# Reading the interface between a minibinder and an ester cyclase

The surface that the binder covered on its target, an ester cyclase, was a stretch of beta sheet bordered by helices and loops. It offered aromatic and aliphatic side chains, with several charged residues among them. The binder, 78 residues long, laid its second and third helices across this surface.

Target sequence: MTSGTDEAVAREAVEGFYRAFEQKSVELLAKVVTPDWQYIPEPRGATRGPGQMVQIFHDIATALPDMKVEILDLLVHGNRIGVRAEISGTQTGELLGIDASSKHVKFAIHSFHQMRGNLIEITWHLEDWLSLFRQLGQVPKILERP

Starting binder: MHPLIKKILETLDYFIKKGEEEGNGLLYLSASAVKPQVETMVEEFDMDDPKHLEFARKIIKDNLDQLREYYAEWKAEQ

Predicted starting complex, target first:
């Protein structure tokens, strides 16, 4: 008997979470996260809740319209979930100031989630931007030497 | 602190410092992003549990291998 999140519940929540990212849908995200959901680090100008993802999902839809997410490992500890996953897609639109390249990219993402009931209330996210920019052959202007 | 975690944080601090000193923004920001994630992992999971440590090793390896490979390549081009 577990005192935390059941593994099947955790997997369903995480699958729904990444489905929302694939579909670039705040509506789908709102079904799997709490209304006060926190995304850490927080997007610029962010408030709590799934609505904070509106601009990010728009940016993803522009850059990687065919984006897919594959879960590689999932770990459950109490009400905490650890996820290793892989993003793939084709950069057919501008991404972080980098012009469309038509290159196919594949890079790691890692997230930790805290559950409240069957919903995700906190996500700590990390994307392997280093690998992505190396595959695109460019870096965003913000990362250029001052 | 688990010895593996200590070594990894020291390695990340090294890359952060090198990114700043050598004007490599990509190295600086990439290593800086990994460090809080390692700290969260240590705080929210049990590094004495072999399953948790193995999971941590995979995440850490995914990130550190990329940093090391990138820095070595970048240095060779300088």
């Amino acid at each position: 008997m577990t005192s935390g999140t059941d593994e099947a519940v955790a997997r369903e929540a995480v699958e729904g979470f990444y489905r929302a990212f694939e579909q670039k849908s705040v509506e789908l995200l709102a079904k799997v996260v709490t209304p006060d959901w926190q995304y850490i680090p927080e997007p610029r100008g962010a408030t709590r809740g799934p609505g904070q993802m509106v601009q990010i999902f728009h940016d993803i839809a522009t850059a990687l319209p065919d984006m897919k997410v594959e879960i590689l490992d999932l770990l459950v500890h109490g009400n905490r979930i650890g996820v290793r996953a892989e993003i793939s897609g084709t950069q057919t639109g501008e991404l972080l100031g980098i012009d469309a390249s038509s290159k196919h990219v594949k890079f790691a993402i890692h997230s930790f989630h805290q559950m409240r009931g069957n919903l995700i209330e906190i996500t700590w996210h990390l994307e392997d931007w280093l690998s992505l920019f190396r595959q695109l052959g460019q870096v965003p202007k913000i990362l250029e030497r001052p | 602190m688990h010895p593996l975690i200590k070594k990894i944080l020291e390695t990340l601090d090294y890359f952060i410092k090198k990114g700043e000193e050598e004007g490599n923004g990509l190295l600086y920001l990439s290593a800086s992003a990994v460090k809080p994630q390692v700290e969260t992992m240590v705080e929210e999971f049990d590094m004495d549990d072999p399953k948790h440590l193995e999971f941590a090793r995979k995440i850490i390896k995914d990130n550190l291998d990329q940093l090391r490979e990138y820095y070595a390549e970048w240095k060779a081009e300088q």

All structures and binding changes described here were predicted by computation, not observed in experiments. Each step made substitutions in the working design, meaning the best binder up to that point, and was judged against it.

## Both binder helices and the surface beneath them

The first step combined G to Q at position 23 with S to W at position 30. The takeaway was that predicted binding deteriorated sharply. The binder's G23, in a loop, had grazed target R145, and glutamine found no steady partner. On helix 2, S30 had only brushed target L130, whereas tryptophan lay along the whole run from L126 to L130. Meanwhile, binder Q37 lost its contacts with target W124. The bulky ring may have shifted the helix, but neither substitution was tested alone.

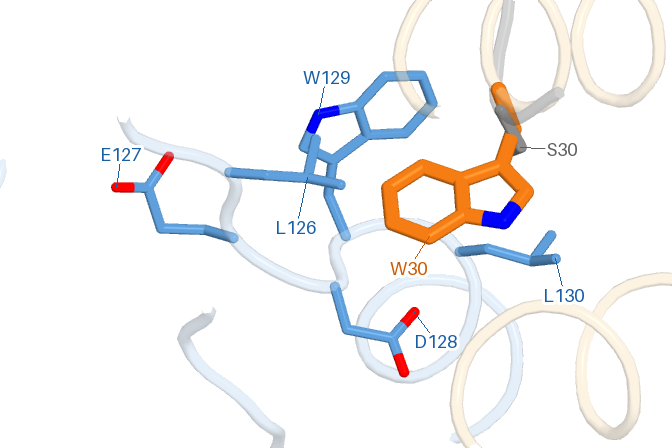
S to W at position 30, with the old side chain gray, the new one orange and target residues L126 to L130 blue. Dashes in these pictures mark polar contacts in a single prediction; the text follows the consensus of the predictions, so the two can differ.

The next step made F to Q at position 55 and Y to Q at position 70. With both in the binder, affinity was expected to fall steeply. On helix 3, F55 had covered target D73, L75 and G82 to R84, while Y70 had rested against target L130 and R134. The variant could not be placed reliably on the target, so its contacts were unknown. Polar, flexible glutamines were probably poor replacements for broad rings.

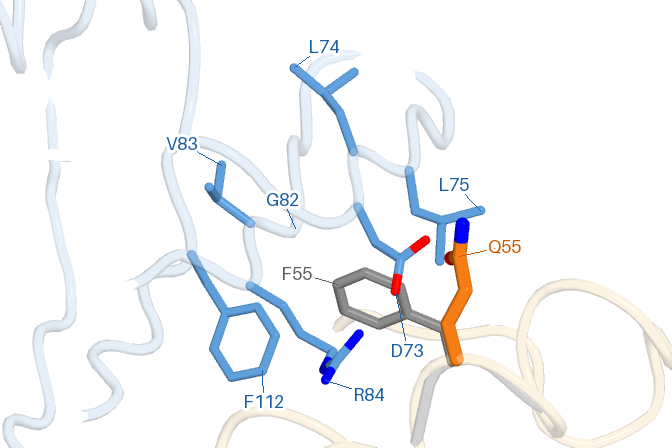
F to Q at position 55, overlaid on the earlier design's pose, near target D73, L75 and G82 to R84.

With Y to H at position 70 alone, the modelled association seemed to deteriorate. Histidine kept the contact with target L130 but lost the one with R134. Its smaller, more polar ring was perhaps unable to span both.

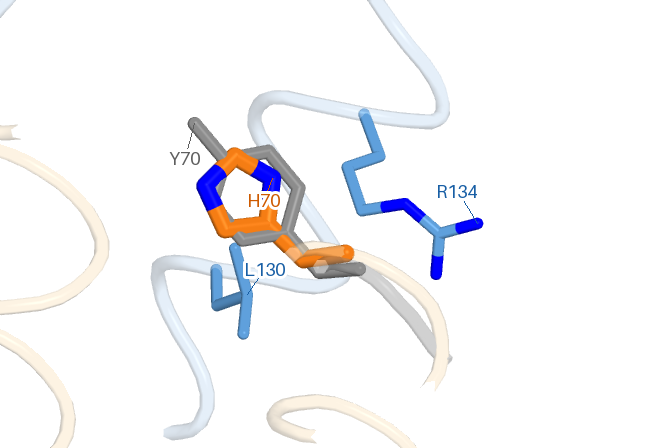
Y to H at position 70, beside target L130 and R134.

For V to M at position 34 together with E to K at position 73, the prediction was much weaker binding. Position 34, on helix 2, skimmed target L126 with either side chain. On helix 3, the salt bridge from E73 to target R134 gave way to two neighbouring positive charges. Binder Q66 also lost its hydrogen bond to that arginine, although new hydrogen bonds formed elsewhere. Repulsion was a plausible cause, but the methionine could not be ruled out.

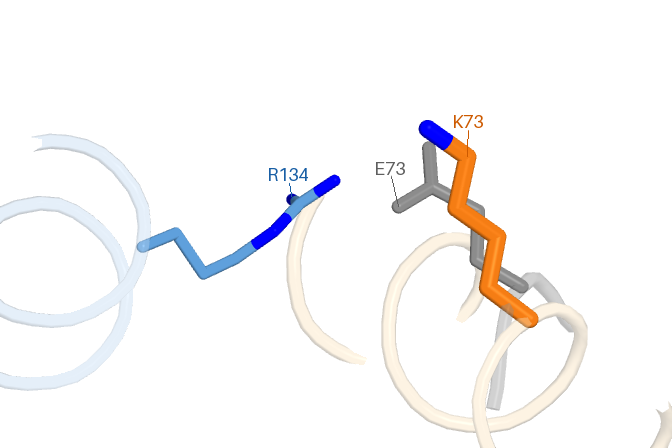
E to K at position 73, beside target R134.

## The sheet around target H110 and L126

When the binder carried N to Y at position 63, its computed affinity fell. This helix 3 asparagine had made only glancing contact with target H110 and L126. Tyrosine pressed against both, reached E127 and D128, and hydrogen-bonded to the L126 backbone. These added contacts did not explain the decline. The starting binder was still the working design.

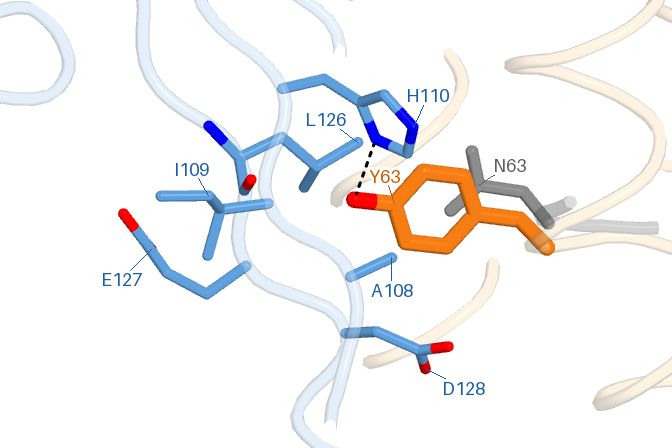
N to Y at position 63, with target H110 and L126 to D128.

With I to L at position 59 and Q to S at position 66, both on helix 3, the modelled association seemed to improve. Leucine met the same target residues as isoleucine: R84, H110 and F112. At position 66, contact with target S131 and a hydrogen bond to R134 were exchanged for a hydrogen bond to D128. Among other adjustments, binder N63 gained a hydrogen bond to target H110. Leucine's branching may have suited the sheet, or serine's short hydroxyl the aspartate. Both substitutions entered the working design.

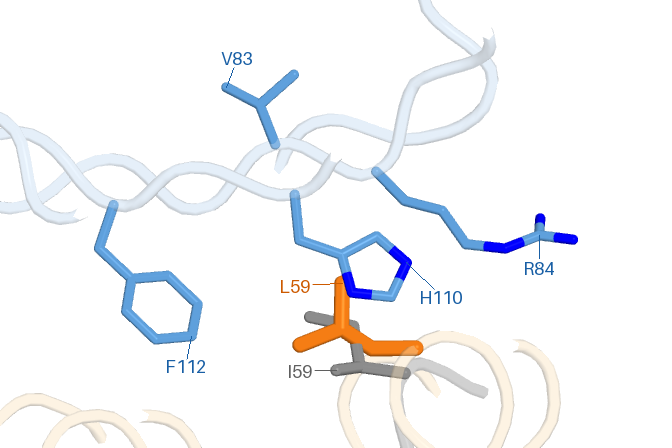
I to L at position 59, against target R84, H110 and F112.

The takeaway for Q to F at position 37 was that predicted binding improved. On helix 2, glutamine had touched target F112, W124 and L126 and hydrogen-bonded to the W124 backbone. Phenylalanine gave up that bond but extended the packing to target H110, S111 and H125. A flat, nonpolar ring probably matched this aromatic patch better than an amide did. F37 was carried forward.

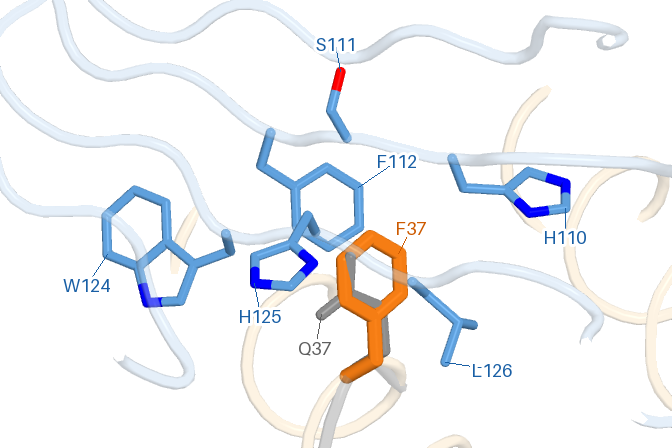
Q to F at position 37, over target H110 to F112 and W124 to L126.

## Along the margins of the interface

With the binder carrying A to S at position 33, affinity was expected to hold about steady. Both small side chains on helix 2 only grazed target L126, so the added hydroxyl apparently had little to act on. The working design kept alanine.

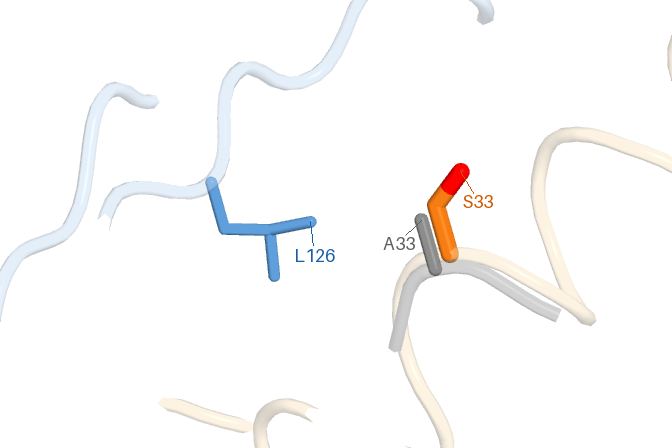
A to S at position 33, near target L126.

After L to I at position 67, the modelled association seemed to hold. Either isomer on helix 3 scarcely reached target L130. Binder N63 regained a hydrogen bond to target H110 that had disappeared when F37 arrived, with no clear benefit. Leucine stayed.

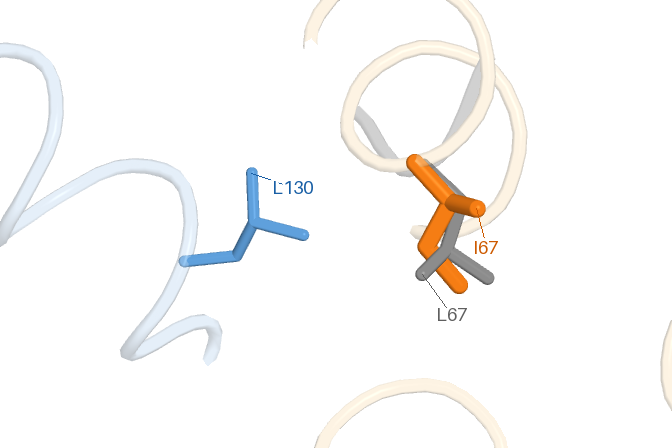
L to I at position 67, near target L130.

For D to K at position 46, in the loop between helices 2 and 3, predicted binding was essentially unchanged. Lysine settled against target H77, which aspartate had merely brushed. The site appeared to accept either charge, and the substitution was not kept.

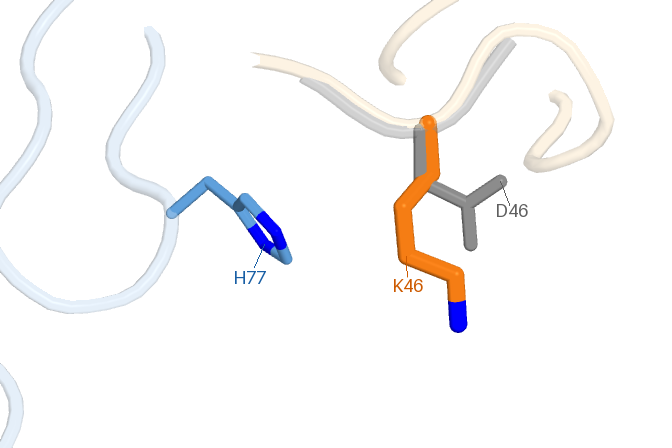
D to K at position 46, beside target H77.

## The binding face of helix 2

When the binder carried L to Y at position 26 and F to Y at position 37, its computed affinity fell sharply. Y26 kept leucine's contacts with target L130, F133 and V139, added L143, and made hydrogen bonds to the target backbone. Y37 kept phenylalanine's partners and hydrogen-bonded to the backbone of target S111 and F112. The contacts alone did not explain the loss. Burying a hydroxyl means stripping away its water, a cost the new bonds may not have repaid at one or both sites. The pair was dropped.

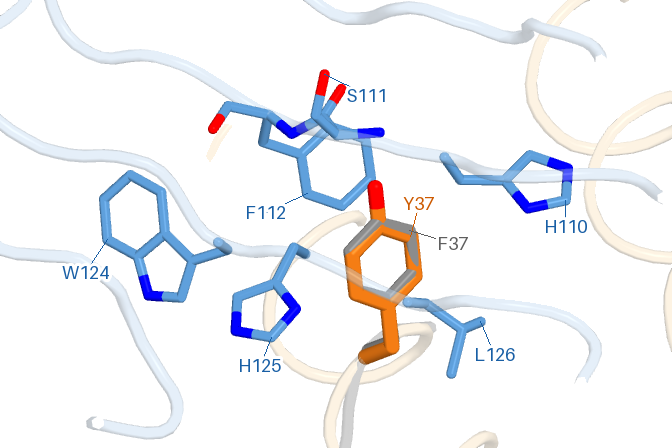
F to Y at position 37, over target H110 to F112 and W124 to L126.

With S to D at position 30, the modelled association seemed to hold. Serine by now rested against target L130, and aspartate did the same while bringing its negative charge near target D128. Set beside the earlier tryptophan variant, this suggested that bulk might matter more than charge here, though that variant had a second substitution. Serine remained.

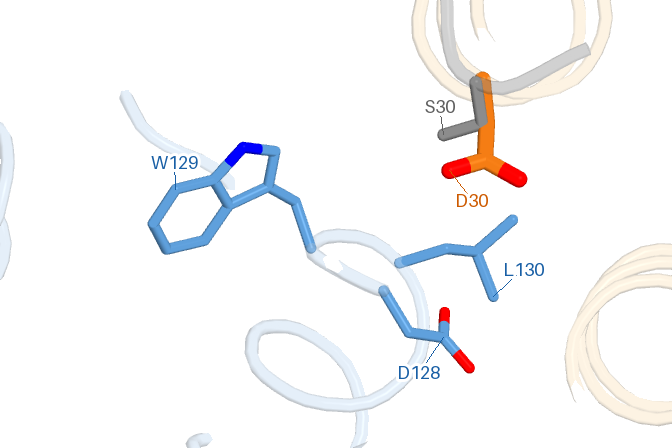
S to D at position 30, near target D128, W129 and L130.

## Around the target's arginines

The takeaway for E to K at position 44 with K to L at position 58 was little change in predicted binding. On helix 2, K44 lost glutamate's salt bridge to target R80 but lay against R80 and W124 despite the like charges. On helix 3, L58 lost lysine's bridge to target D73 but stayed against R84, without the repulsion. Either these bridges contributed little or gains offset losses. Neither substitution was kept.

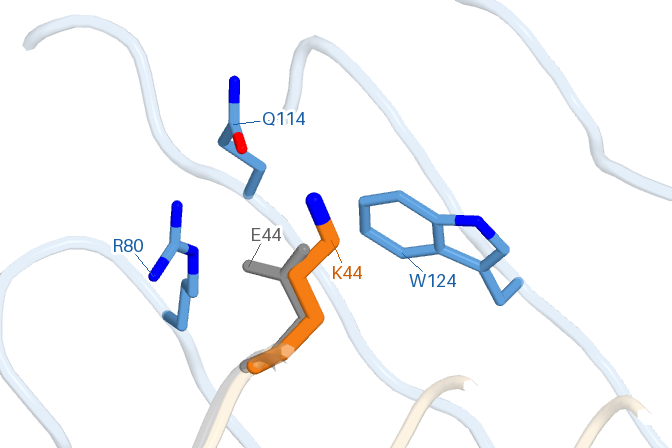
E to K at position 44, with target R80, Q114 and W124.

With D to L at position 62 and E to M at position 69 in helix 3, affinity was expected to fall. D62 had formed a salt bridge with target R84 and a hydrogen bond with H110, whereas leucine touched target A108 and D128 instead. M69 lay against target R134 without glutamate's salt bridge. Losing these polar pairings probably outweighed the new packing, although the two shares could not be separated. Both acids stayed in the working design.

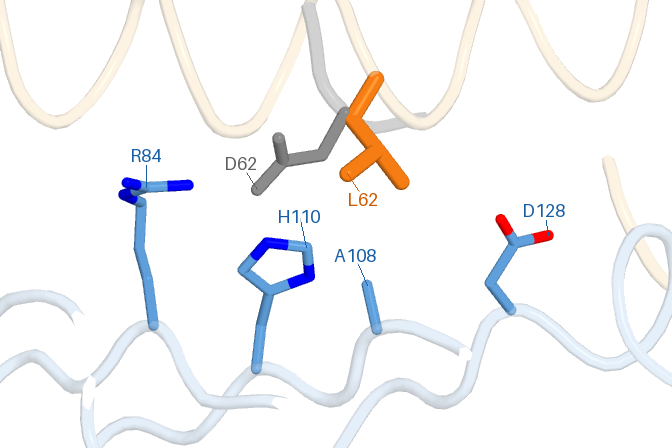
D to L at position 62, among target R84, A108, H110 and D128.

After K to D at position 58, the modelled association seemed to hold. The bridge to target D73 became a like-charge pairing, while the repulsion from target R84 vanished. Between an acid and a base, either charge plausibly met one favorable and one unfavorable neighbour. Lysine was retained.

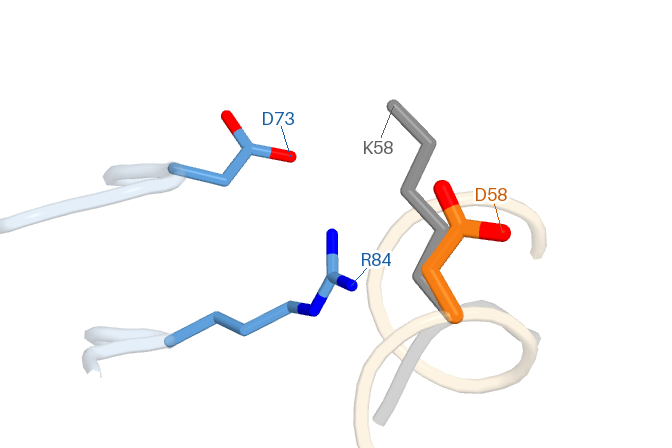
K to D at position 58, with target D73 and R84.

For F to N at position 55, predicted binding deteriorated greatly. Phenylalanine had covered target D73, L75 and G82 to R84, and the asparagine variant had no trustworthy bound arrangement. Because glycine lacks a side chain, target G82 likely left a hollow that a ring could fill and a small amide could not. This agreed with the earlier glutamine variant, and here position 55 alone was responsible.

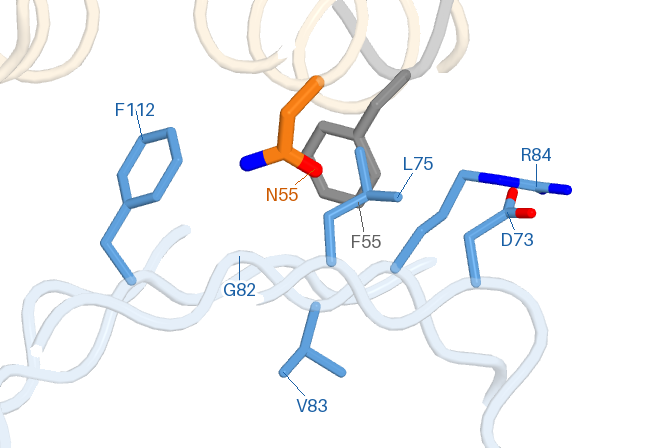
F to N at position 55, with target D73, L75, G82 to R84 and F112.

## The interface as a whole

The best design carried Q to F at position 37, I to L at position 59 and Q to S at position 66. It was predicted to bind far better than the start, with a confidently modelled interface.

Final binder: MHPLIKKILETLDYFIKKGEEEGNGLLYLSASAVKPFVETMVEEFDMDDPKHLEFARKLIKDNLDSLREYYAEWKAEQ

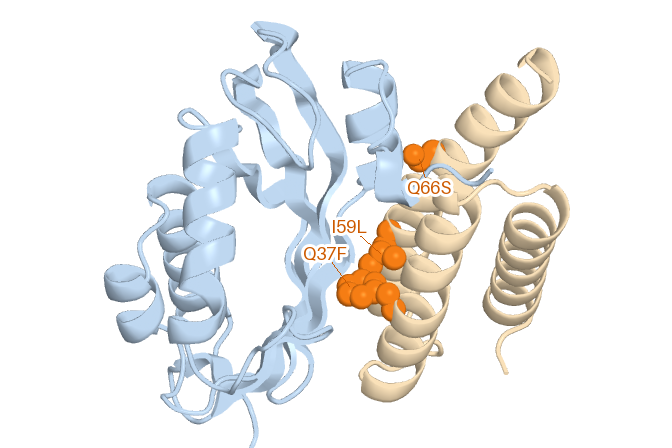
The final complex, with the target pale blue, the binder pale orange and the side chains that differ from the start as orange spheres.

The predictions favored a binder with two nonpolar rings on the sheet: F37 over target F112, W124 and L126, and F55 over target L75 and G82. They preferred tyrosine to histidine at position 70, against target L130 and R134, and favored binder L59 and S66 as a pair. Evidence from paired substitutions also supported keeping leucine at position 26, an acid at 62 facing target R84, and acids at 69 and 73 facing target R134. Binder positions 33, 44, 46, 58 and 67 tolerated what was tried.

The predictions argued against an amide at position 55 and tyrosine at 63. Less certainly, since each came with another substitution, they argued against tryptophan at 30, tyrosine at 26 or 37, and lysine at 73. On this surface, extra contacts and hydrogen bonds did not by themselves mean better predicted binding.